# Side-chain swaps in a minibinder against an AbiEii toxin

The target was the nucleotidyl transferase AbiEii toxin (type IV TA system) from Propionibacteriales.

Target sequence: MLEEPLPQVVGDLDQLASPWALVGGLAVCARAEPRPTADIDIAVAVPDDRAATACVDSMITAGYRSRESIVHDQTGRLATVRLLAPVGEDVAVDLFFASSGVEAEVVAGAETLQIPPGVPVPVARIGHLIAVKLLWRSSAKRDRDLRALIERAGAEDVGDARCLLVAITERGYHRGRDLEAALDGWLGTDQ

Starting minibinder: MLTVDDISREDLAEVLKYGELRELFDKYEEIPPSEIAKRLKEVYEEFKAEGNNDLLYRVEIVED

All structures and effects reported here come from a structure prediction model, not from measurement, and real binding may differ.

## The binder strand and target D73

The first candidate combined R58T and E63Q and was predicted to bind more weakly than the template, the best design so far (here, the starting one). Binder R58 had paired its backbone with target V71, rested against that residue and formed a salt bridge with target D73, whereas E63 only grazed target S66 and R67. The candidate could not be placed reliably. Threonine is short and neutral, so losing the salt bridge was a plausible cause, although the swaps were not separated.

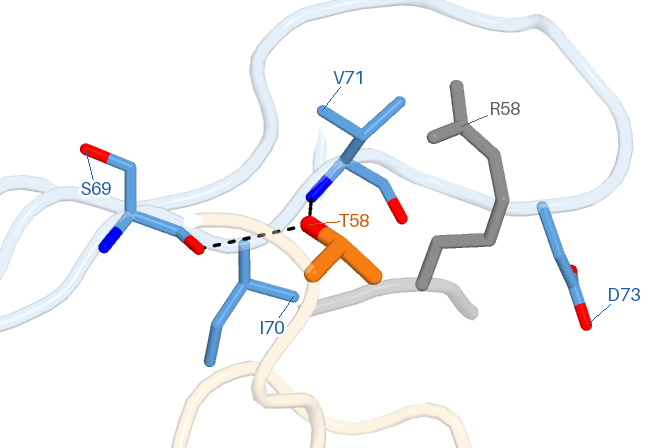
R58T near target S69, I70, V71 and D73, with the old side chain gray, the new one orange and target residues blue. Here and below, any dashes link polar atoms that lie close in one sampled model; the text counts only contacts that most of the models share.

Y44W, in the binder's third helix, reduced predicted binding. The tyrosine had lain against target D73 and hydrogen-bonded to it. No dependable pose emerged with tryptophan, whose bulkier ring lacks a hydroxyl and may have been unable to reproduce that bond.

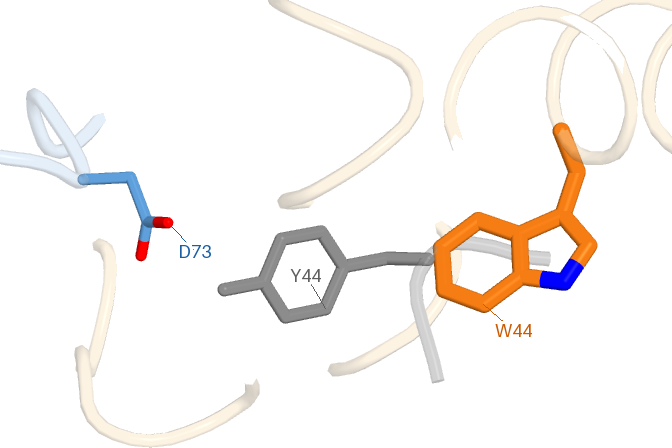
Y44W, overlaid on the template's pose, beside target D73.

With G19A and R58K together, predicted binding was reduced. Binder G19, in the loop after the first helix, had only brushed target I70 and W136, and the candidate's placement was uncertain. Lysine kept the charge facing target D73 but offers fewer hydrogen-bond donors than arginine, while alanine restricts the backbone more than glycine. Either could have been responsible.

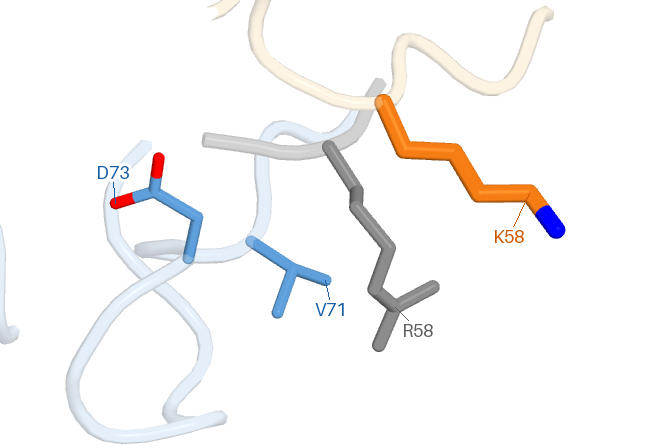
R58K beside target V71 and D73.

The L56M candidate was predicted to bind more weakly. Binder L56, just before the strand, had made a backbone hydrogen bond with target D73. Methionine can in principle make the same bond, and with no trustworthy pose, the contacts left this result unexplained.

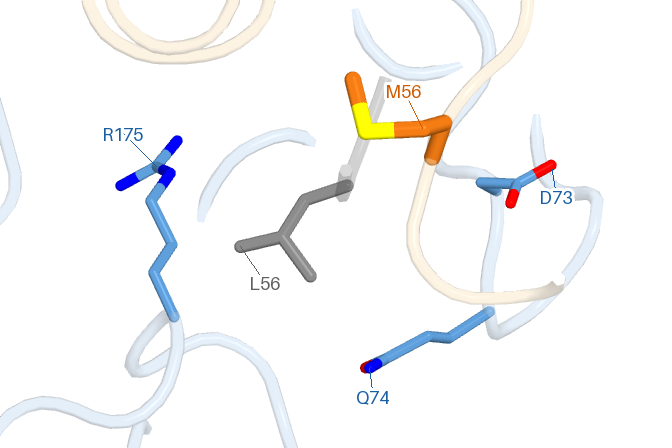
L56M, overlaid on the template's pose, near target D73, Q74 and R175.

## The third helix and the ends of the strand

S34R improved predicted binding, and this candidate became the template. The serine, in the binder's third helix, had made no consistent contact. Arginine reached the target's edge strand, forming a salt bridge with E68 and lying against R67 despite their like charges. Binder E29 also gained a salt bridge with target K141, so the benefit may not have been purely local.

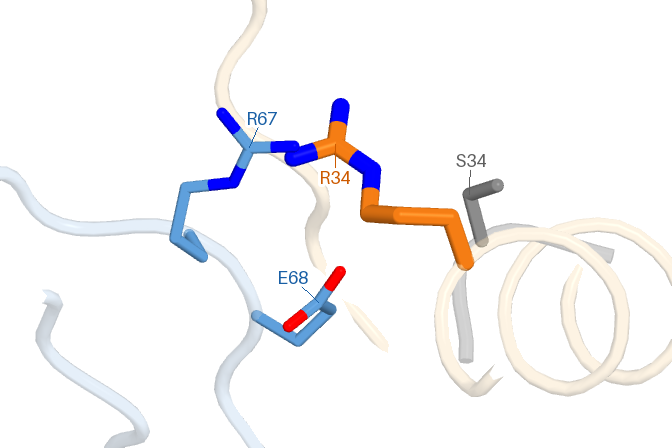
S34R beside target R67 and E68, with the old binder overlaid on the new pose.

Predicted binding fell sharply with Y44F, which removed only the hydroxyl that had hydrogen-bonded to target D73. The model found no reliable pose. Together with the tryptophan result, this suggested that an aromatic ring alone was insufficient at binder position 44.

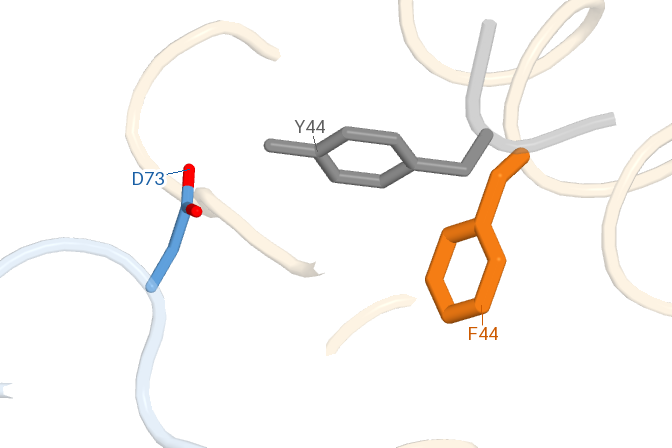
Y44F, overlaid on the template's pose, beside target D73.

A candidate carrying Y44R and L56H was predicted to bind much more weakly. Both original binder residues had hydrogen-bonded to target D73, Y44 through its side chain and L56 through its backbone. Arginine could in principle pair with an aspartate, but no convincing complex formed in the model, and the share of each swap remained unknown.

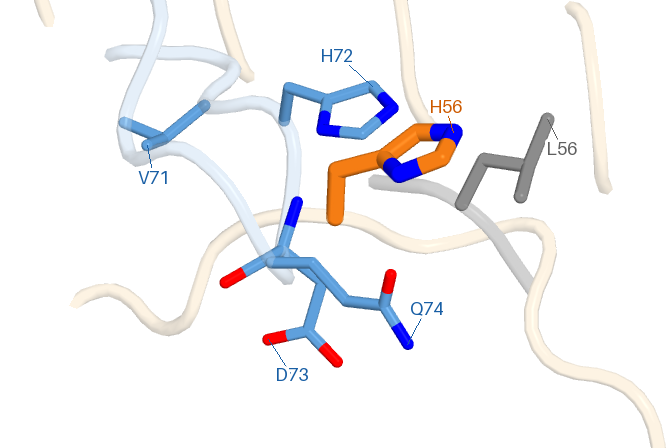
L56H, overlaid on the template's pose, near target V71, H72, D73 and Q74.

D11K with Y57M greatly reduced predicted binding and left the pose unresolved. D11, in the binder's first helix, had formed a salt bridge with target R137, and Y57, on the strand, had covered target I70, V71, H72 and A79. One swap put a positive charge near an arginine, and the other replaced a broad ring with a narrow, flexible chain. Both were plausible liabilities.

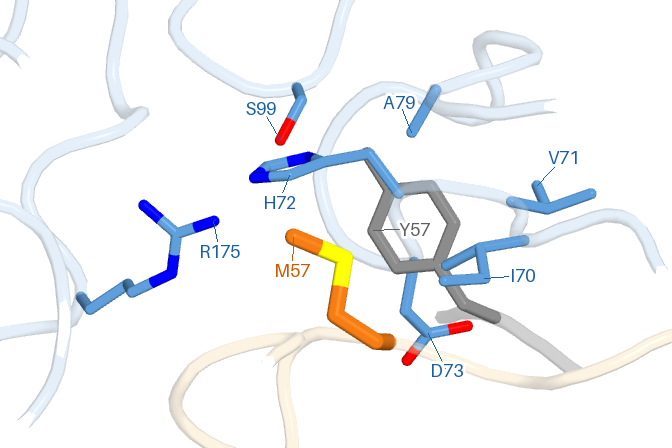
Y57M among target residues including I70, V71, H72 and A79.

## Acidic binder residues and basic target residues

The E29D candidate was predicted to bind far more weakly. E29, in the loop after the binder's second helix, had formed a salt bridge with target K141. Aspartate keeps the charge but is one carbon shorter and may have fallen short of the lysine, though no reliable pose was available to confirm this.

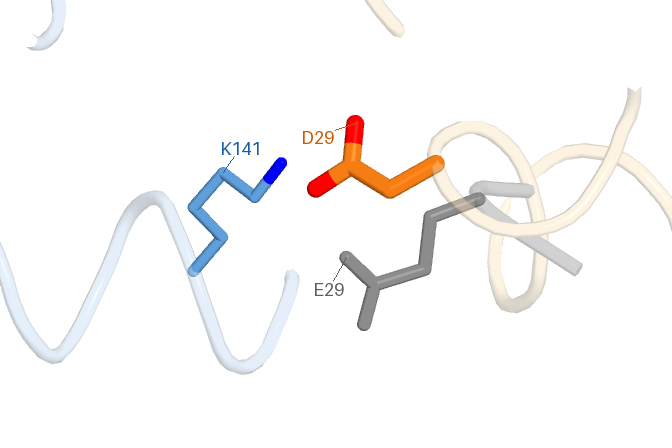
E29D, overlaid on the template's pose, beside target K141.

D64L also brought a large reduction in predicted binding. The binder's last residue had formed a salt bridge with target R65, which leucine cannot make. The candidate had no well-defined pose, and a hydrophobic side chain may have been ill suited to this charged end of the target strand.

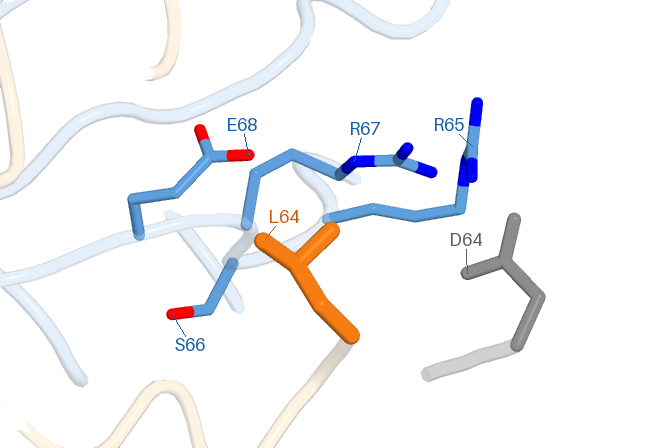
D64L, overlaid on the template's pose, near target R65, S66, R67 and E68.

E14D with E20G was predicted to bind much more tightly, and both swaps entered the template. In the binder's first helix, E14 had by this stage only rested against target R137, whereas D14 also formed a salt bridge with it. The loop residue E20 had contacted target W136 and formed a salt bridge with R175, while G20 scarcely met the target.

Binder E23 now paired with target R175 and hydrogen-bonded to the backbone of R137. Binder R58 gained a hydrogen bond to the backbone of target D73, and Y57 lost contact with A79. Glycine may have let the loop settle so that E23 could engage, but neither swap was tested alone.

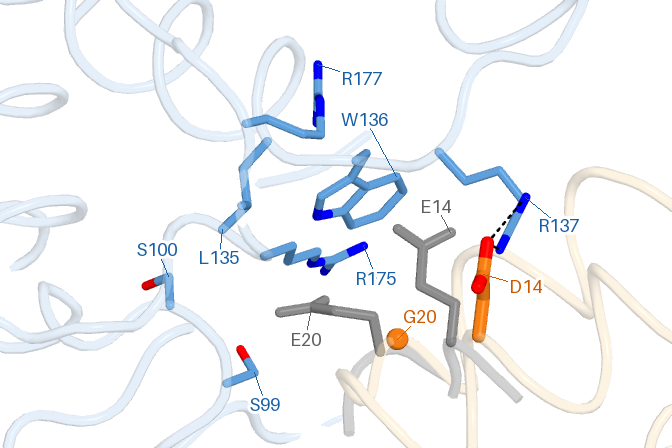
E20G and E14D near target residues including W136, R137 and R175.

## The helices and the target's edge strand

Reverting with R34S left predicted binding essentially unchanged, so the template kept R34. Serine gave up the salt bridge with target E68 and the contact with like-charged R67. Binder F25 moved against E68, while P33 lost contact with target R82. The arginine that had helped earlier thus appeared dispensable in this template.

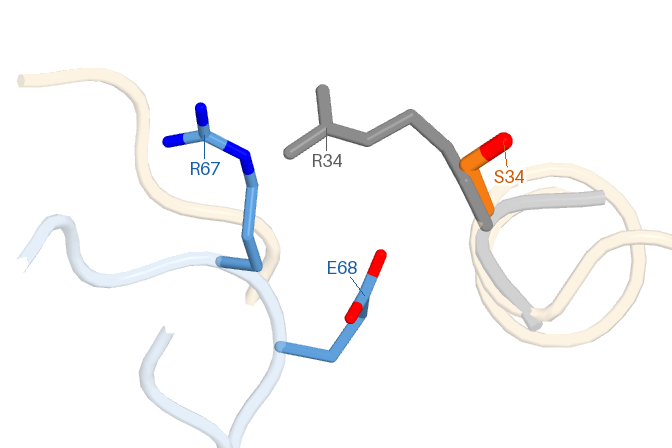
R34S beside target R67 and E68.

D14S with F25M made no clear difference to predicted binding and was not retained. Serine replaced the salt bridge to target R137 with side-chain and backbone hydrogen bonds. Methionine, in the binder's second helix, lay against target R82 as phenylalanine had. The salt bridge between binder D64 and target R65 also disappeared, suggesting that its loss alone might not explain the D64L result.

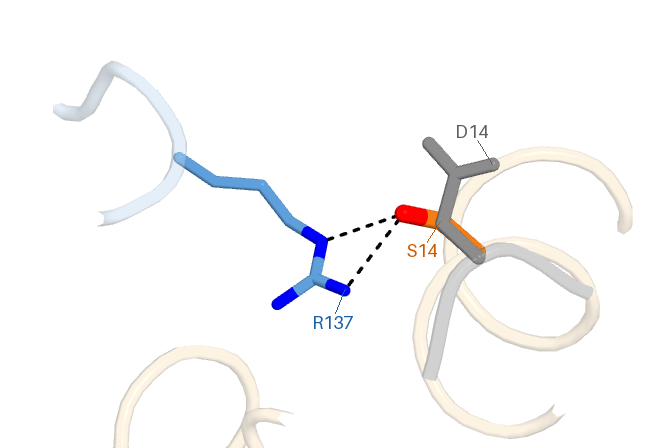
D14S beside target R137.

Predicted binding was greatly reduced by D26N and K27H, both in the binder's second helix. D26 had formed a salt bridge with target K141, and K27 had rested on S139, but N26 and H27 only skimmed K141 and R137, respectively. Binder E23 also lost its hydrogen bond to the backbone of target R137. New contacts elsewhere, including binder Y18 with target R177, did not compensate. Neutralizing D26 was a likely contributor, though it was not isolated.

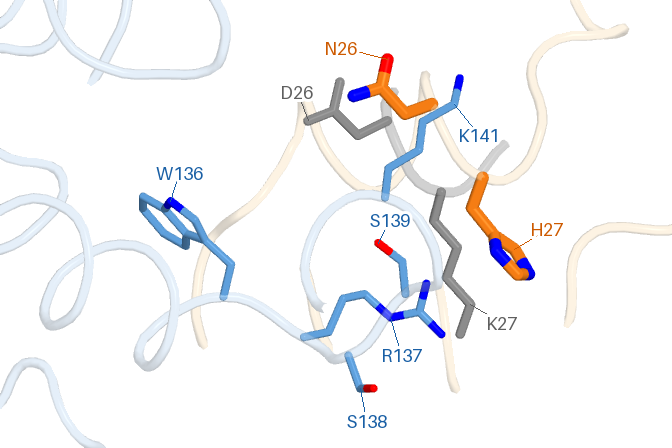
D26N and K27H near target W136, R137, S138, S139 and K141.

The candidate with D14S and V62I showed about the same predicted binding as the template, which was kept. Binder S14 again hydrogen-bonded to target R137. On the strand, isoleucine preserved valine's backbone bond with target R67 and extended its side-chain contact from S66 to R67. Binder R34 meanwhile stopped lying against R67, so one contact may simply have replaced another.

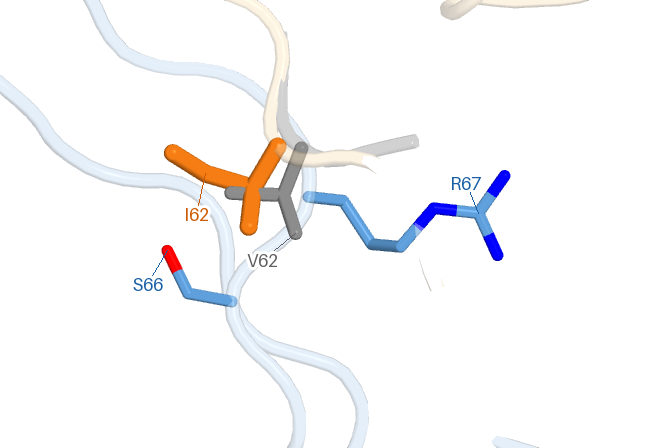
V62I beside target S66 and R67.

## The acidic pocket and the interface rim

R22K with L56G improved predicted binding, giving a new template. R22, in the binder's second helix, had formed salt bridges with target D39, D41 and D94 but sat close to the positive R82. Lysine kept the bridges to D39 and D41, lay against D94 and F96, and avoided R82. G56 preserved the backbone bond with target D73, and binder L21 and F25 gained contacts with target S69 and E68, respectively.

Less charge repulsion at position 22 could have helped. So could the loss of bulk at 56, where both candidates with other large side chains had fared poorly. The two effects were not separated.

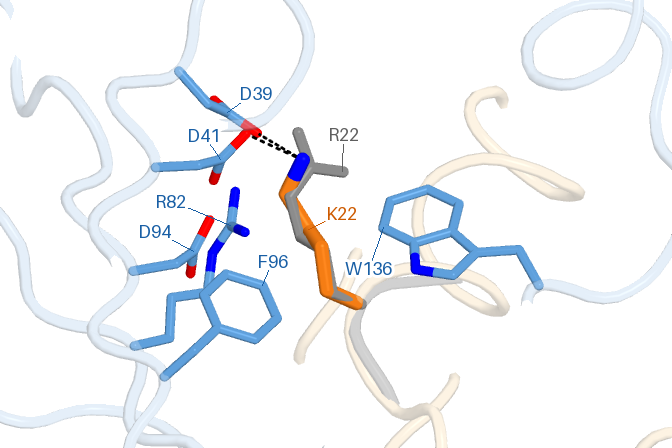
R22K among target D39, D41, R82, D94, F96 and W136.

A37L with L55A was predicted to bind much more weakly. In the binder's third helix, leucine pressed against target E68, which alanine had hardly reached, while loop position 55 stayed at the fringe of target D73. Binder K22 shifted away from target D39 and D94 toward D41 and the like-charged R82, and L21 lost contact with S69. The added bulk may have displaced the binder, although L55A could also have contributed.

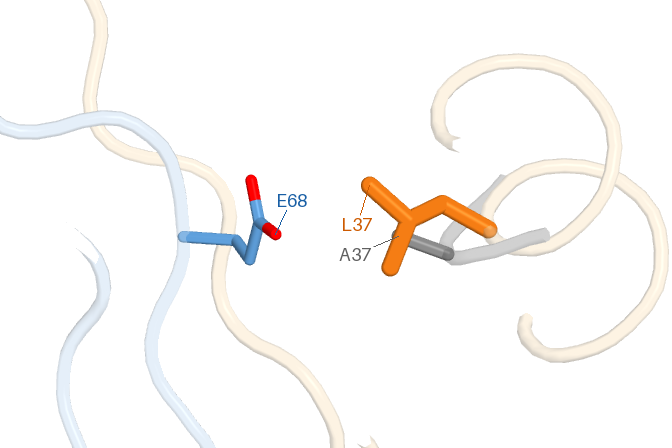
A37L beside target E68.

## The final design and the target's preferences

The best design carried E14D, E20G, R22K, S34R and L56G. It was predicted to bind much more tightly than the starting design, with a confidently modelled interface.

Final sequence: MLTVDDISREDLADVLKYGGLKELFDKYEEIPPREIAKRLKEVYEEFKAEGNNDLGYRVEIVED

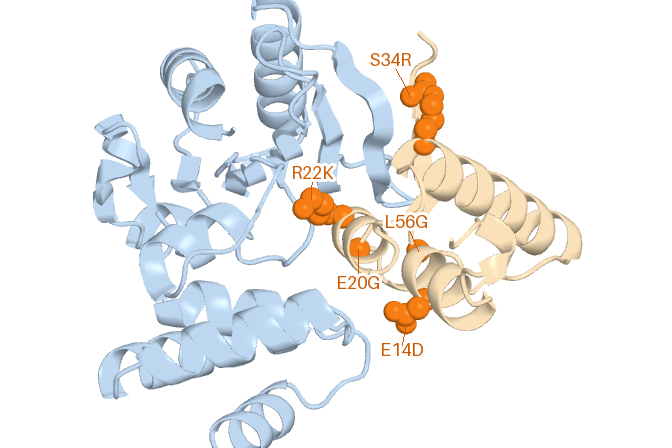
The final complex, with the target pale blue, the binder pale orange and side chains that differ from the start as orange spheres.

The predictions favored a binder whose residues 56, 58, 60 and 62 paired through the backbone with the target from D73 to R67, with Y57 and L21 covering target I70. Target D73 was best served by the hydroxyl of Y44 and by arginine at 58. The acidic pocket of target D39, D41 and D94 suited a positive side chain at 22, preferably clear of R82.

Along the target's basic face, the model favored acidic binder residues: E23 for R137 and R175, and D26 and the longer E29 for K141. Position 14 accepted aspartate or serine against R137. Glycines at 19 and 20 offered backbone hydrogen bonds to R137, and glycine also suited 56, although the evidence for all three came from paired swaps. Positions 25, 34 and 62 tolerated some variation.

The predictions argued against replacing Y44, shortening E29, or introducing methionine at 56 or leucine at 64. Less conclusively, because the swaps came in pairs, they disfavored removing the negative charge at 11 or 26, replacing Y57 or R58, and adding bulk at 37.